# Fitting a minibinder to a nucleotidyl transferase domain

A tyrosine at the start of a helix marks this site, offering both a ring to pack against and a hydroxyl for hydrogen bonding. It belongs to the target, a polymerase nucleotidyl transferase domain-containing protein, which faces a 92-residue minibinder. All structures and binding outcomes here are computed, not measured.

Target sequence: MKKDEIINCLQLDKQFLKEKFGVETIALFGSYAKGLENAESDVDFLVEFKEPSYSLLIGLYAYLENKLNSKIEIVRKGPHVSERFYNIIKNELIYV

Starting binder: SPFPSGYRIFFSIPLKKEVDLSDLKEALSRMKGVEGVELSFNPEKRKLTVLIVFSEPVKDSVATLKNGSRVRLKGIGDKEDFRRKLARALNQ

A model of the two together, with the target as the first chain:
Amino acid sequence: MKKDEIINCLQLDKQFLKEKFGVETIALFGSYAKGLENAESDVDFLVEFKEPSYSLLIGLYAYLENKLNSKIEIVRKGPHVSERFYNIIKNELIYV
Amino acid sequence: SPFPSGYRIFFSIPLKKEVDLSDLKEALSRMKGVEGVELSFNPEKRKLTVLIVFSEPVKDSVATLKNGSRVRLKGIGDKEDFRRKLARALNQ
């Protein structure tokens, strides 16, 4: 899938993601967001949860992997994310 | 690959046989540096999703399964190798 297809696909699910997994925001970044993906690329998401938990995190991972039929990586937005990392990706983020 | 995910790994394994998820969760939880393990099984697709959370950046760590198999994770860059070997051990 290309980035536009990924965003459109998830836009339809936005309320479901909020209700089922507590997702406040979800943004595409990395190779897919830049149009530089290859066959081995993960689809990278930056996700902010209302009340994060490992159960919600694995649930969202499994849902997205199945929905997109792709390898998924999730970075949970929070204080553990370094300023350097955020500065690297901030201009490539594509919010759903 | 997400830059700050050195403390977490996610992957999925298609399962060909019955696997005791409690035993697997316990075996993964015993790995050096692991602070949390979550498993999610989809019976329709027979796909096991695995989350392993480490208390520090991933270093050399080993899962020892109930059947005696030992599966090594050398670091975050070796996640796919770990997944493949774990899948082989669970499906043998």

Each variant mutates the reference, the best binder so far, and is ranked against it.

## Strand 1 and the wider scaffold

Binder Pro2 grazes target Asp44 and Phe85, while binder Phe10, on strand 1, rests against target Leu57 and Tyr61. True or false: p.Pro2Tyr with p.Phe10Tyr boosts predicted affinity?

Result: False; predicted affinity goes down. No reliable pose emerges, and the pair does not separate the two mutations' effects.

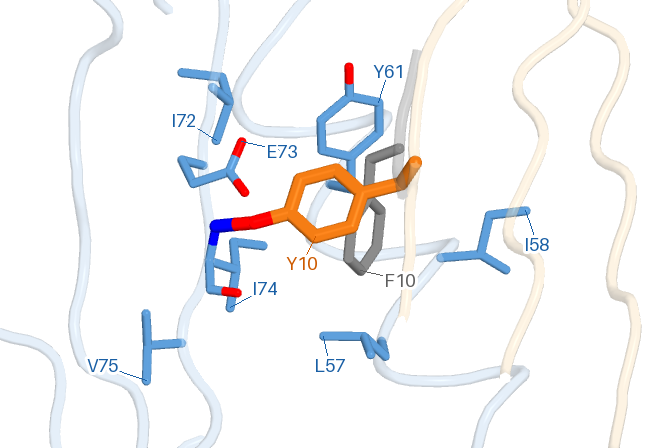
Mutation p.Phe10Tyr near target Leu57, Ile58 and Tyr61, with the old side chain gray, the new one orange and target residues blue. Throughout, dashed lines are the polar contacts of just the one model drawn; some don't hold up in repeat predictions, and the text doesn't count them.

Binder Ala89, in helix 2, has no consistent target contact. Does p.Ala89Ile improve binding, or is it a liability?

Result: Neither; it is predicted to be neutral. Isoleucine also finds no steady partner, which probably explains the tie.

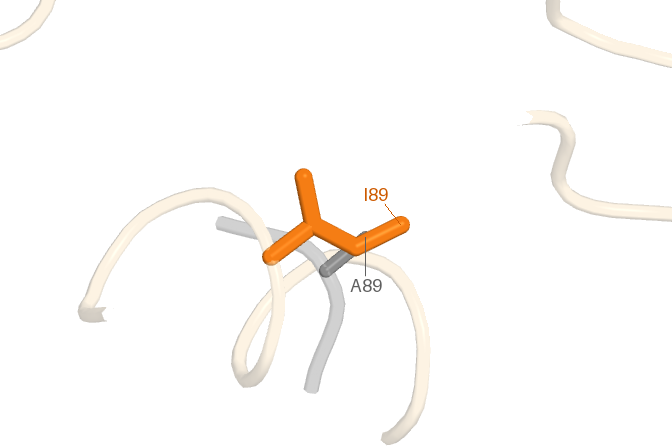
Mutation p.Ala89Ile, with no target residue close enough to draw.

Binder Phe10 still lies against target Leu57 and Tyr61. Is p.Phe10Tyr alone a gain, a loss or neutral?

Result: A predicted loss, with no dependable pose. The added hydroxyl may be costly to bury against this largely nonpolar surface.

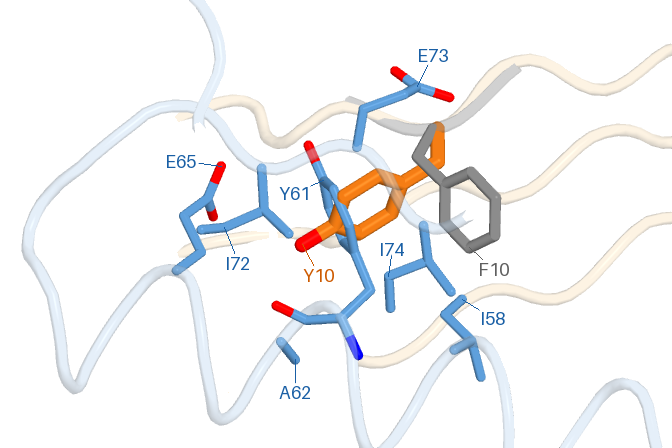
Mutation p.Phe10Tyr, laid onto the reference pose, near target Ile58, Tyr61, Ala62 and Glu65.

Binder Arg8, on strand 1, sits near another positive charge, target Arg76. If we introduce p.Arg8Pro, should we expect improvement?

Result: Yes, improvement is expected, and this variant becomes the reference. The pose shifts, and proline makes no lasting target contact, so relief of charge repulsion is a plausible cause.

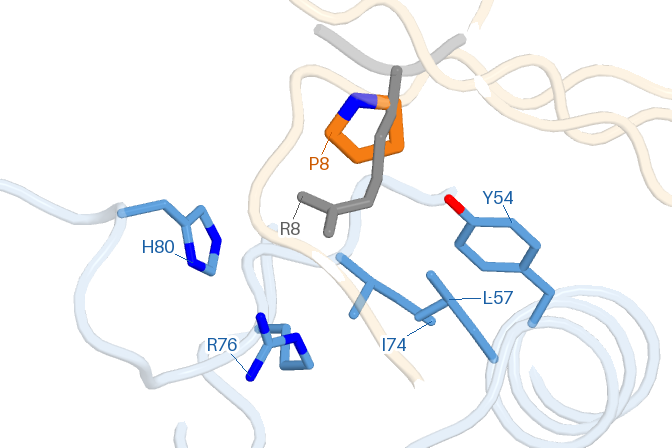
Mutation p.Arg8Pro near target Tyr54, Leu57 and Arg76.

## Strand 2 and the N-terminal loop

Binder Glu35 hydrogen-bonds to target Tyr54, and binder Lys47, on strand 3, brushes target Glu65. Does p.Glu35Phe with p.Lys47Asn raise binding?

Result: It doesn't; it lowers predicted binding. Phenylalanine only skims target Tyr54, and asparagine keeps marginal contact with target Glu65. The missing hydrogen bond may matter, though neither mutation is tested alone.

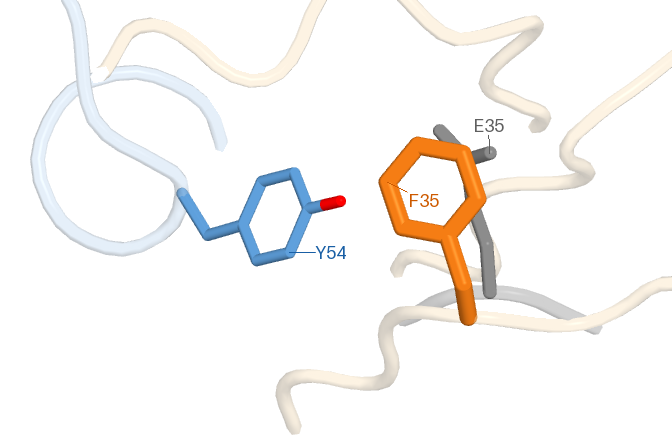
Mutation p.Glu35Phe beside target Tyr54.

Binder Glu38, on strand 2, lies against target Tyr54 and Ile58. True or false: p.Glu38Trp boosts predicted affinity?

Result: False; modelled affinity falls. Tryptophan touches the same residues, but binder Glu35 loses its hydrogen bond to target Tyr54, perhaps because the bulky ring disturbs their alignment.

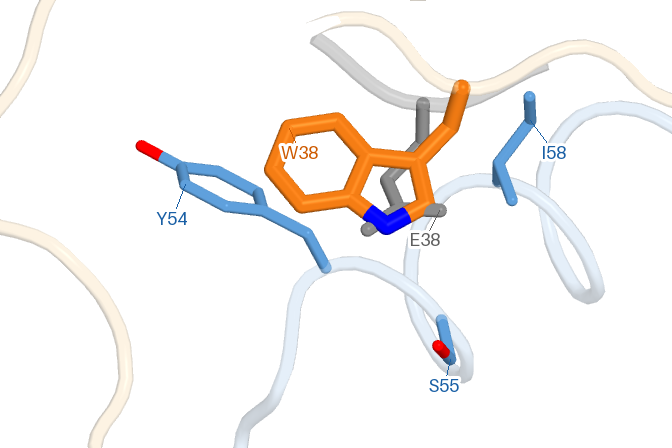
Mutation p.Glu38Trp near target Tyr54, Ser55 and Ile58.

Binder Phe3, in the N-terminal loop, now leans on target Arg76. Does p.Phe3Tyr help binding or hurt it?

Result: Neither, in the prediction. Tyrosine contacts target Pro52 and Arg76 and hydrogen-bonds to the latter. That bond may merely replace one with water.

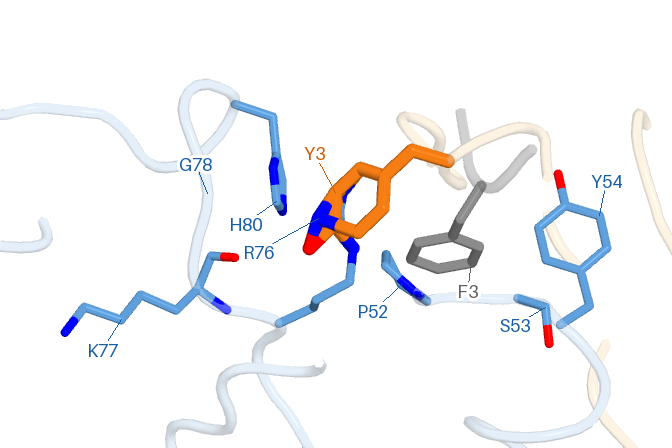
Mutation p.Phe3Tyr near target Pro52 and Arg76.

## The sheet face and helix 2

Binder Thr49, on strand 3, contacts target Ile58, Tyr61 and Ala62; binder Glu80, in helix 2, just reaches target Lys71. Is p.Thr49Ser with p.Glu80Tyr a gain, a loss or neutral?

Result: A predicted gain, and both mutations join the reference. Of threonine's partners, serine keeps only Ile58, while tyrosine settles against target Lys71. Binder Phe10 trades target Leu57 for Ile58, Ala62 and Glu65, and binder Ser40 loses its packing against target Ile58. A smaller residue at binder position 49 may let the face reseat, but either mutation could supply the benefit.

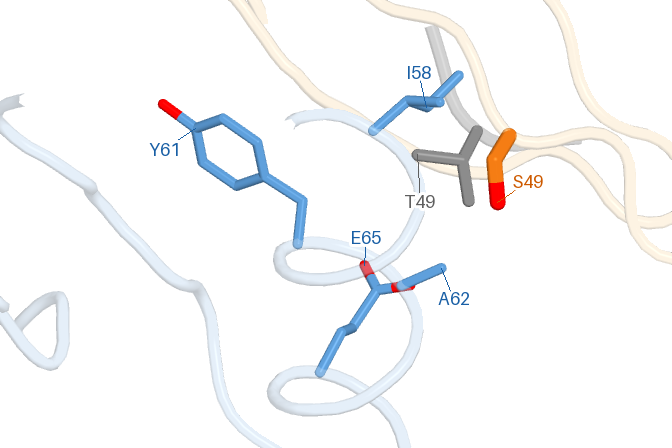
Mutation p.Thr49Ser near target Ile58, Tyr61, Ala62 and Glu65.

Binder Phe10 now covers target Ile58, Tyr61, Ala62 and Glu65, while binder Val53, on strand 3, meets target Tyr54. Should we expect improvement from p.Phe10Asp with p.Val53Ala?

Result: No, expect a steep decline, with no trustworthy pose. Both mutations remove nonpolar surface, and aspartate may also repel target Glu65; their separate shares are unknown.

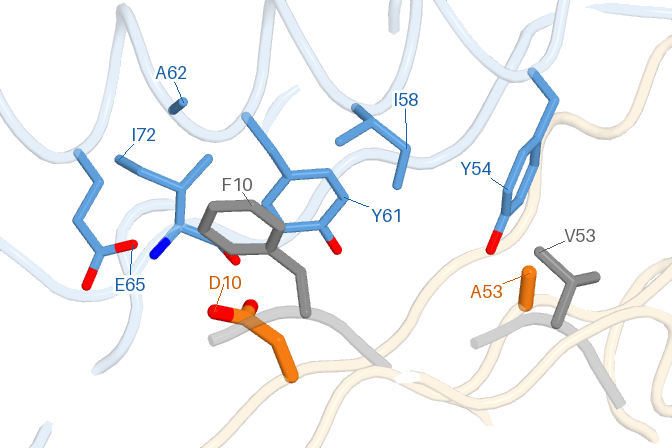
Mutations p.Phe10Asp and p.Val53Ala near target Tyr54, Ile58, Tyr61 and Glu65.

Binder Lys45, in a loop, grazes target Asn66; binder Leu51, on strand 3, nestles against target Leu57, Ile58 and Tyr61. Does p.Lys45Leu with p.Leu51Glu raise binding?

Result: It doesn't; predicted binding drops sharply, and the pose is uncertain. Burying glutamate's charge is the likelier problem, although this pair cannot establish that.

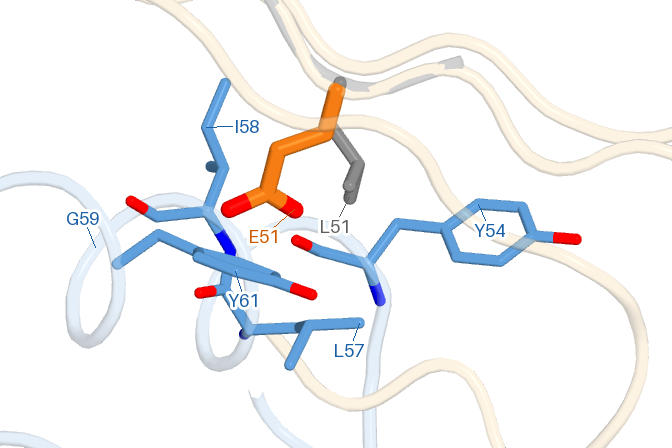
Mutation p.Leu51Glu, laid onto the reference pose, near target Leu57, Ile58 and Tyr61.

Binder Lys79, in helix 2, forms a salt bridge with target Glu73. True or false: p.Lys79Pro boosts predicted affinity?

Result: False; computed affinity plunges. Proline has no steady target contact, and binder Tyr80 comes away from target Lys71. Besides removing the salt bridge, proline probably distorts the helix.

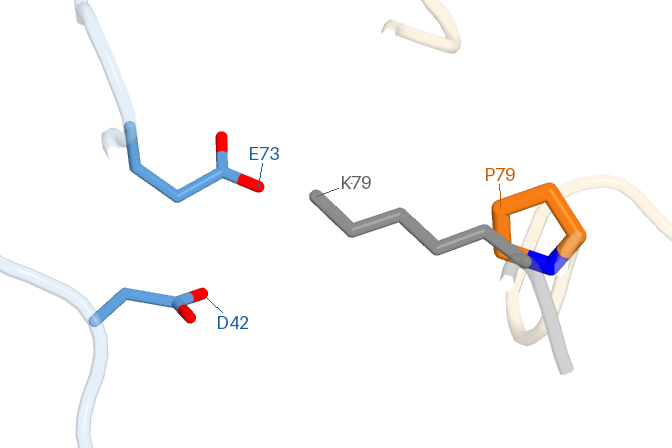
Mutation p.Lys79Pro near target Asp42 and Glu73.

## Along the target helix

Binder Ser40, on strand 2, only brushes target Ile58. Does p.Ser40Leu improve binding, or is it a liability?

Result: It improves predicted binding and joins the reference. Leucine packs against target Ile58, although binder Pro4 loses contact with target Tyr54. The longer, nonpolar side chain likely covers surface that serine leaves open.

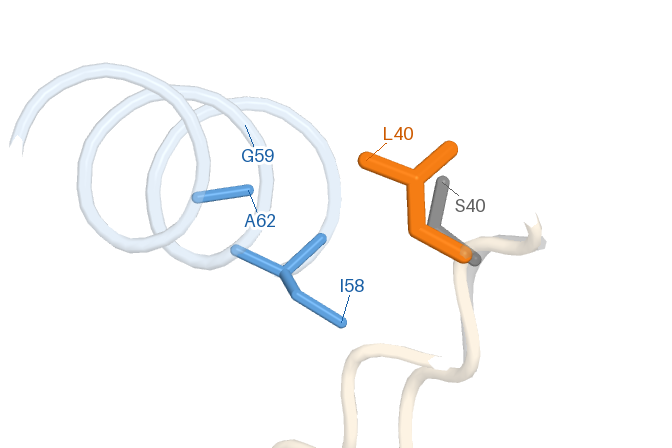
Mutation p.Ser40Leu near target Ile58, Gly59 and Ala62.

Binder Lys47 now forms a salt bridge with target Glu65. Would you label p.Lys47Leu a gain, a loss or neutral?

Result: Neutral, as modelled. Leucine makes no consistent target contact, suggesting that the bridge contributes little overall.

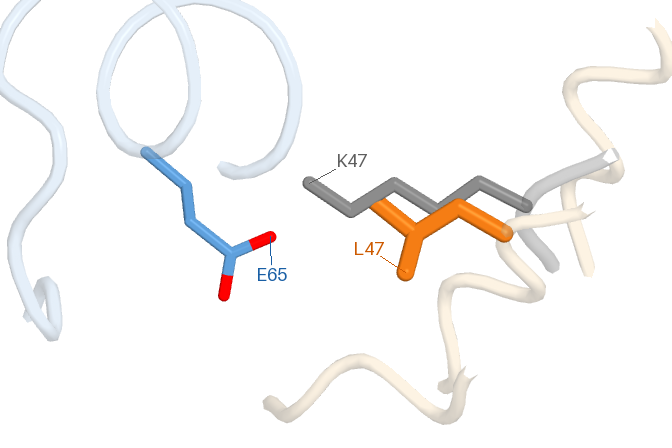
Mutation p.Lys47Leu beside target Glu65.

Binder Leu51 still sits against target Leu57, Ile58 and Tyr61. If we introduce p.Leu51Glu alone, should we expect improvement?

Result: No, expect a large decline, again without a reliable pose. This mutation suffices without p.Lys45Leu, probably because it puts a charge into a hydrophobic patch.

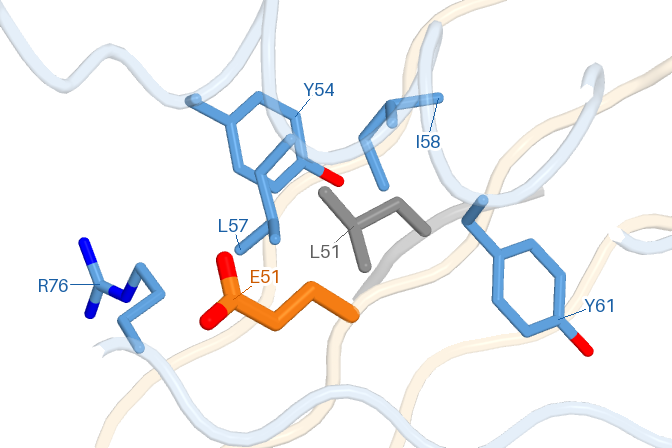
Mutation p.Leu51Glu near target Tyr54, Leu57, Ile58 and Tyr61.

Target Leu57, Ile58 and Tyr61 remain the partners of binder Leu51. Does p.Leu51Phe raise binding?

Result: It doesn't; it greatly lowers predicted binding. Phenylalanine keeps those partners and adds target Tyr54, but binder Phe10 loses target Ala62. The rigid ring may crowd the interface, so shape seems to matter alongside hydrophobicity.

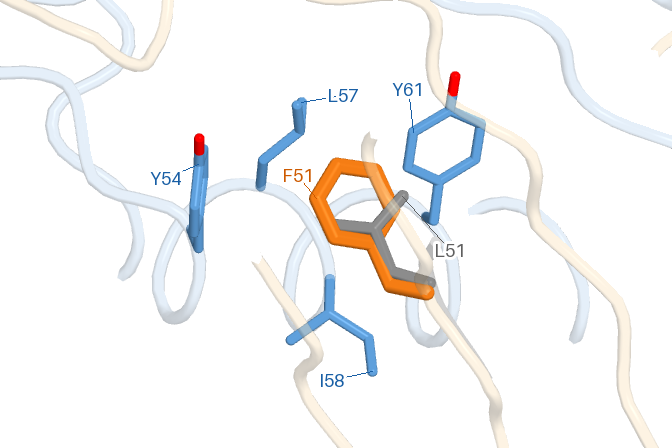
Mutation p.Leu51Phe near target Tyr54, Leu57, Ile58 and Tyr61.

Binder Val53 rests on target Tyr54. True or false: p.Val53Tyr boosts predicted affinity?

Result: False; predicted affinity falls steeply. The new tyrosine reaches target Tyr54 and Leu57. Target Tyr54 regains contact with binder Pro4 but loses its hydrogen bond to binder Glu35, suggesting that the extra bulk upsets the local fit.

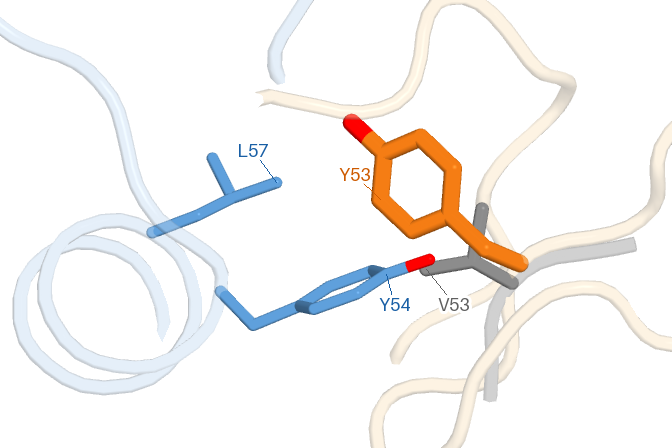
Mutation p.Val53Tyr near target Tyr54 and Leu57.

Binder Lys45 now hydrogen-bonds to target Asn66. Is p.Lys45Gln an improvement or a liability?

Result: Neither; computed binding stays about level. Glutamine preserves the hydrogen bond, so the charge appears dispensable. Binder Phe3 loses contact with target Arg76, at no evident cost.

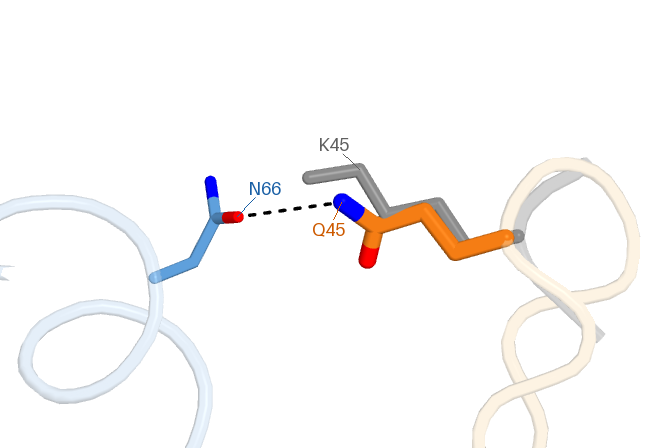
Mutation p.Lys45Gln beside target Asn66.

## The whole interface

The best design carries p.Arg8Pro, p.Ser40Leu, p.Thr49Ser and p.Glu80Tyr. It ranks far above the start in predicted binding, and its interface is modelled with confidence.

Final binder: SPFPSGYPIFFSIPLKKEVDLSDLKEALSRMKGVEGVELLFNPEKRKLSVLIVFSEPVKDSVATLKNGSRVRLKGIGDKYDFRRKLARALNQ

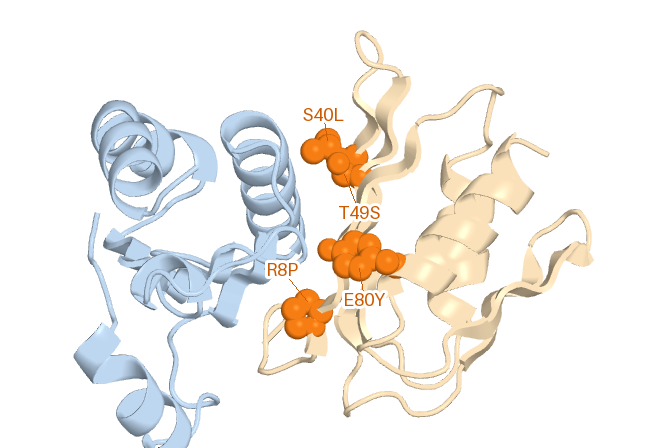
The final complex, with the target pale blue, the binder pale orange and side chains that differ from the start as orange spheres.

The predictions favor a closely fitted nonpolar face against target Tyr54, Leu57, Ile58 and Tyr61. On the binder, that means phenylalanine at 10, leucines at 40 and 51, and a compact valine at 53, with Ser49 and Tyr80 favored as a pair.

Around that face, they favor keeping binder Glu35 hydrogen-bonded to target Tyr54, and binder Lys79 paired with target Glu73. Binder positions 3, 45, 47 and 89 tolerate the replacements tested singly.

They disfavor arginine at binder position 8, near target Arg76, as well as a hydroxyl on the ring at 10, a negative charge at 51, aromatic bulk at 38, 51 or 53, and proline at 79. Extra contacts alone do not ensure better predicted binding; a side chain must also leave room for its neighbors.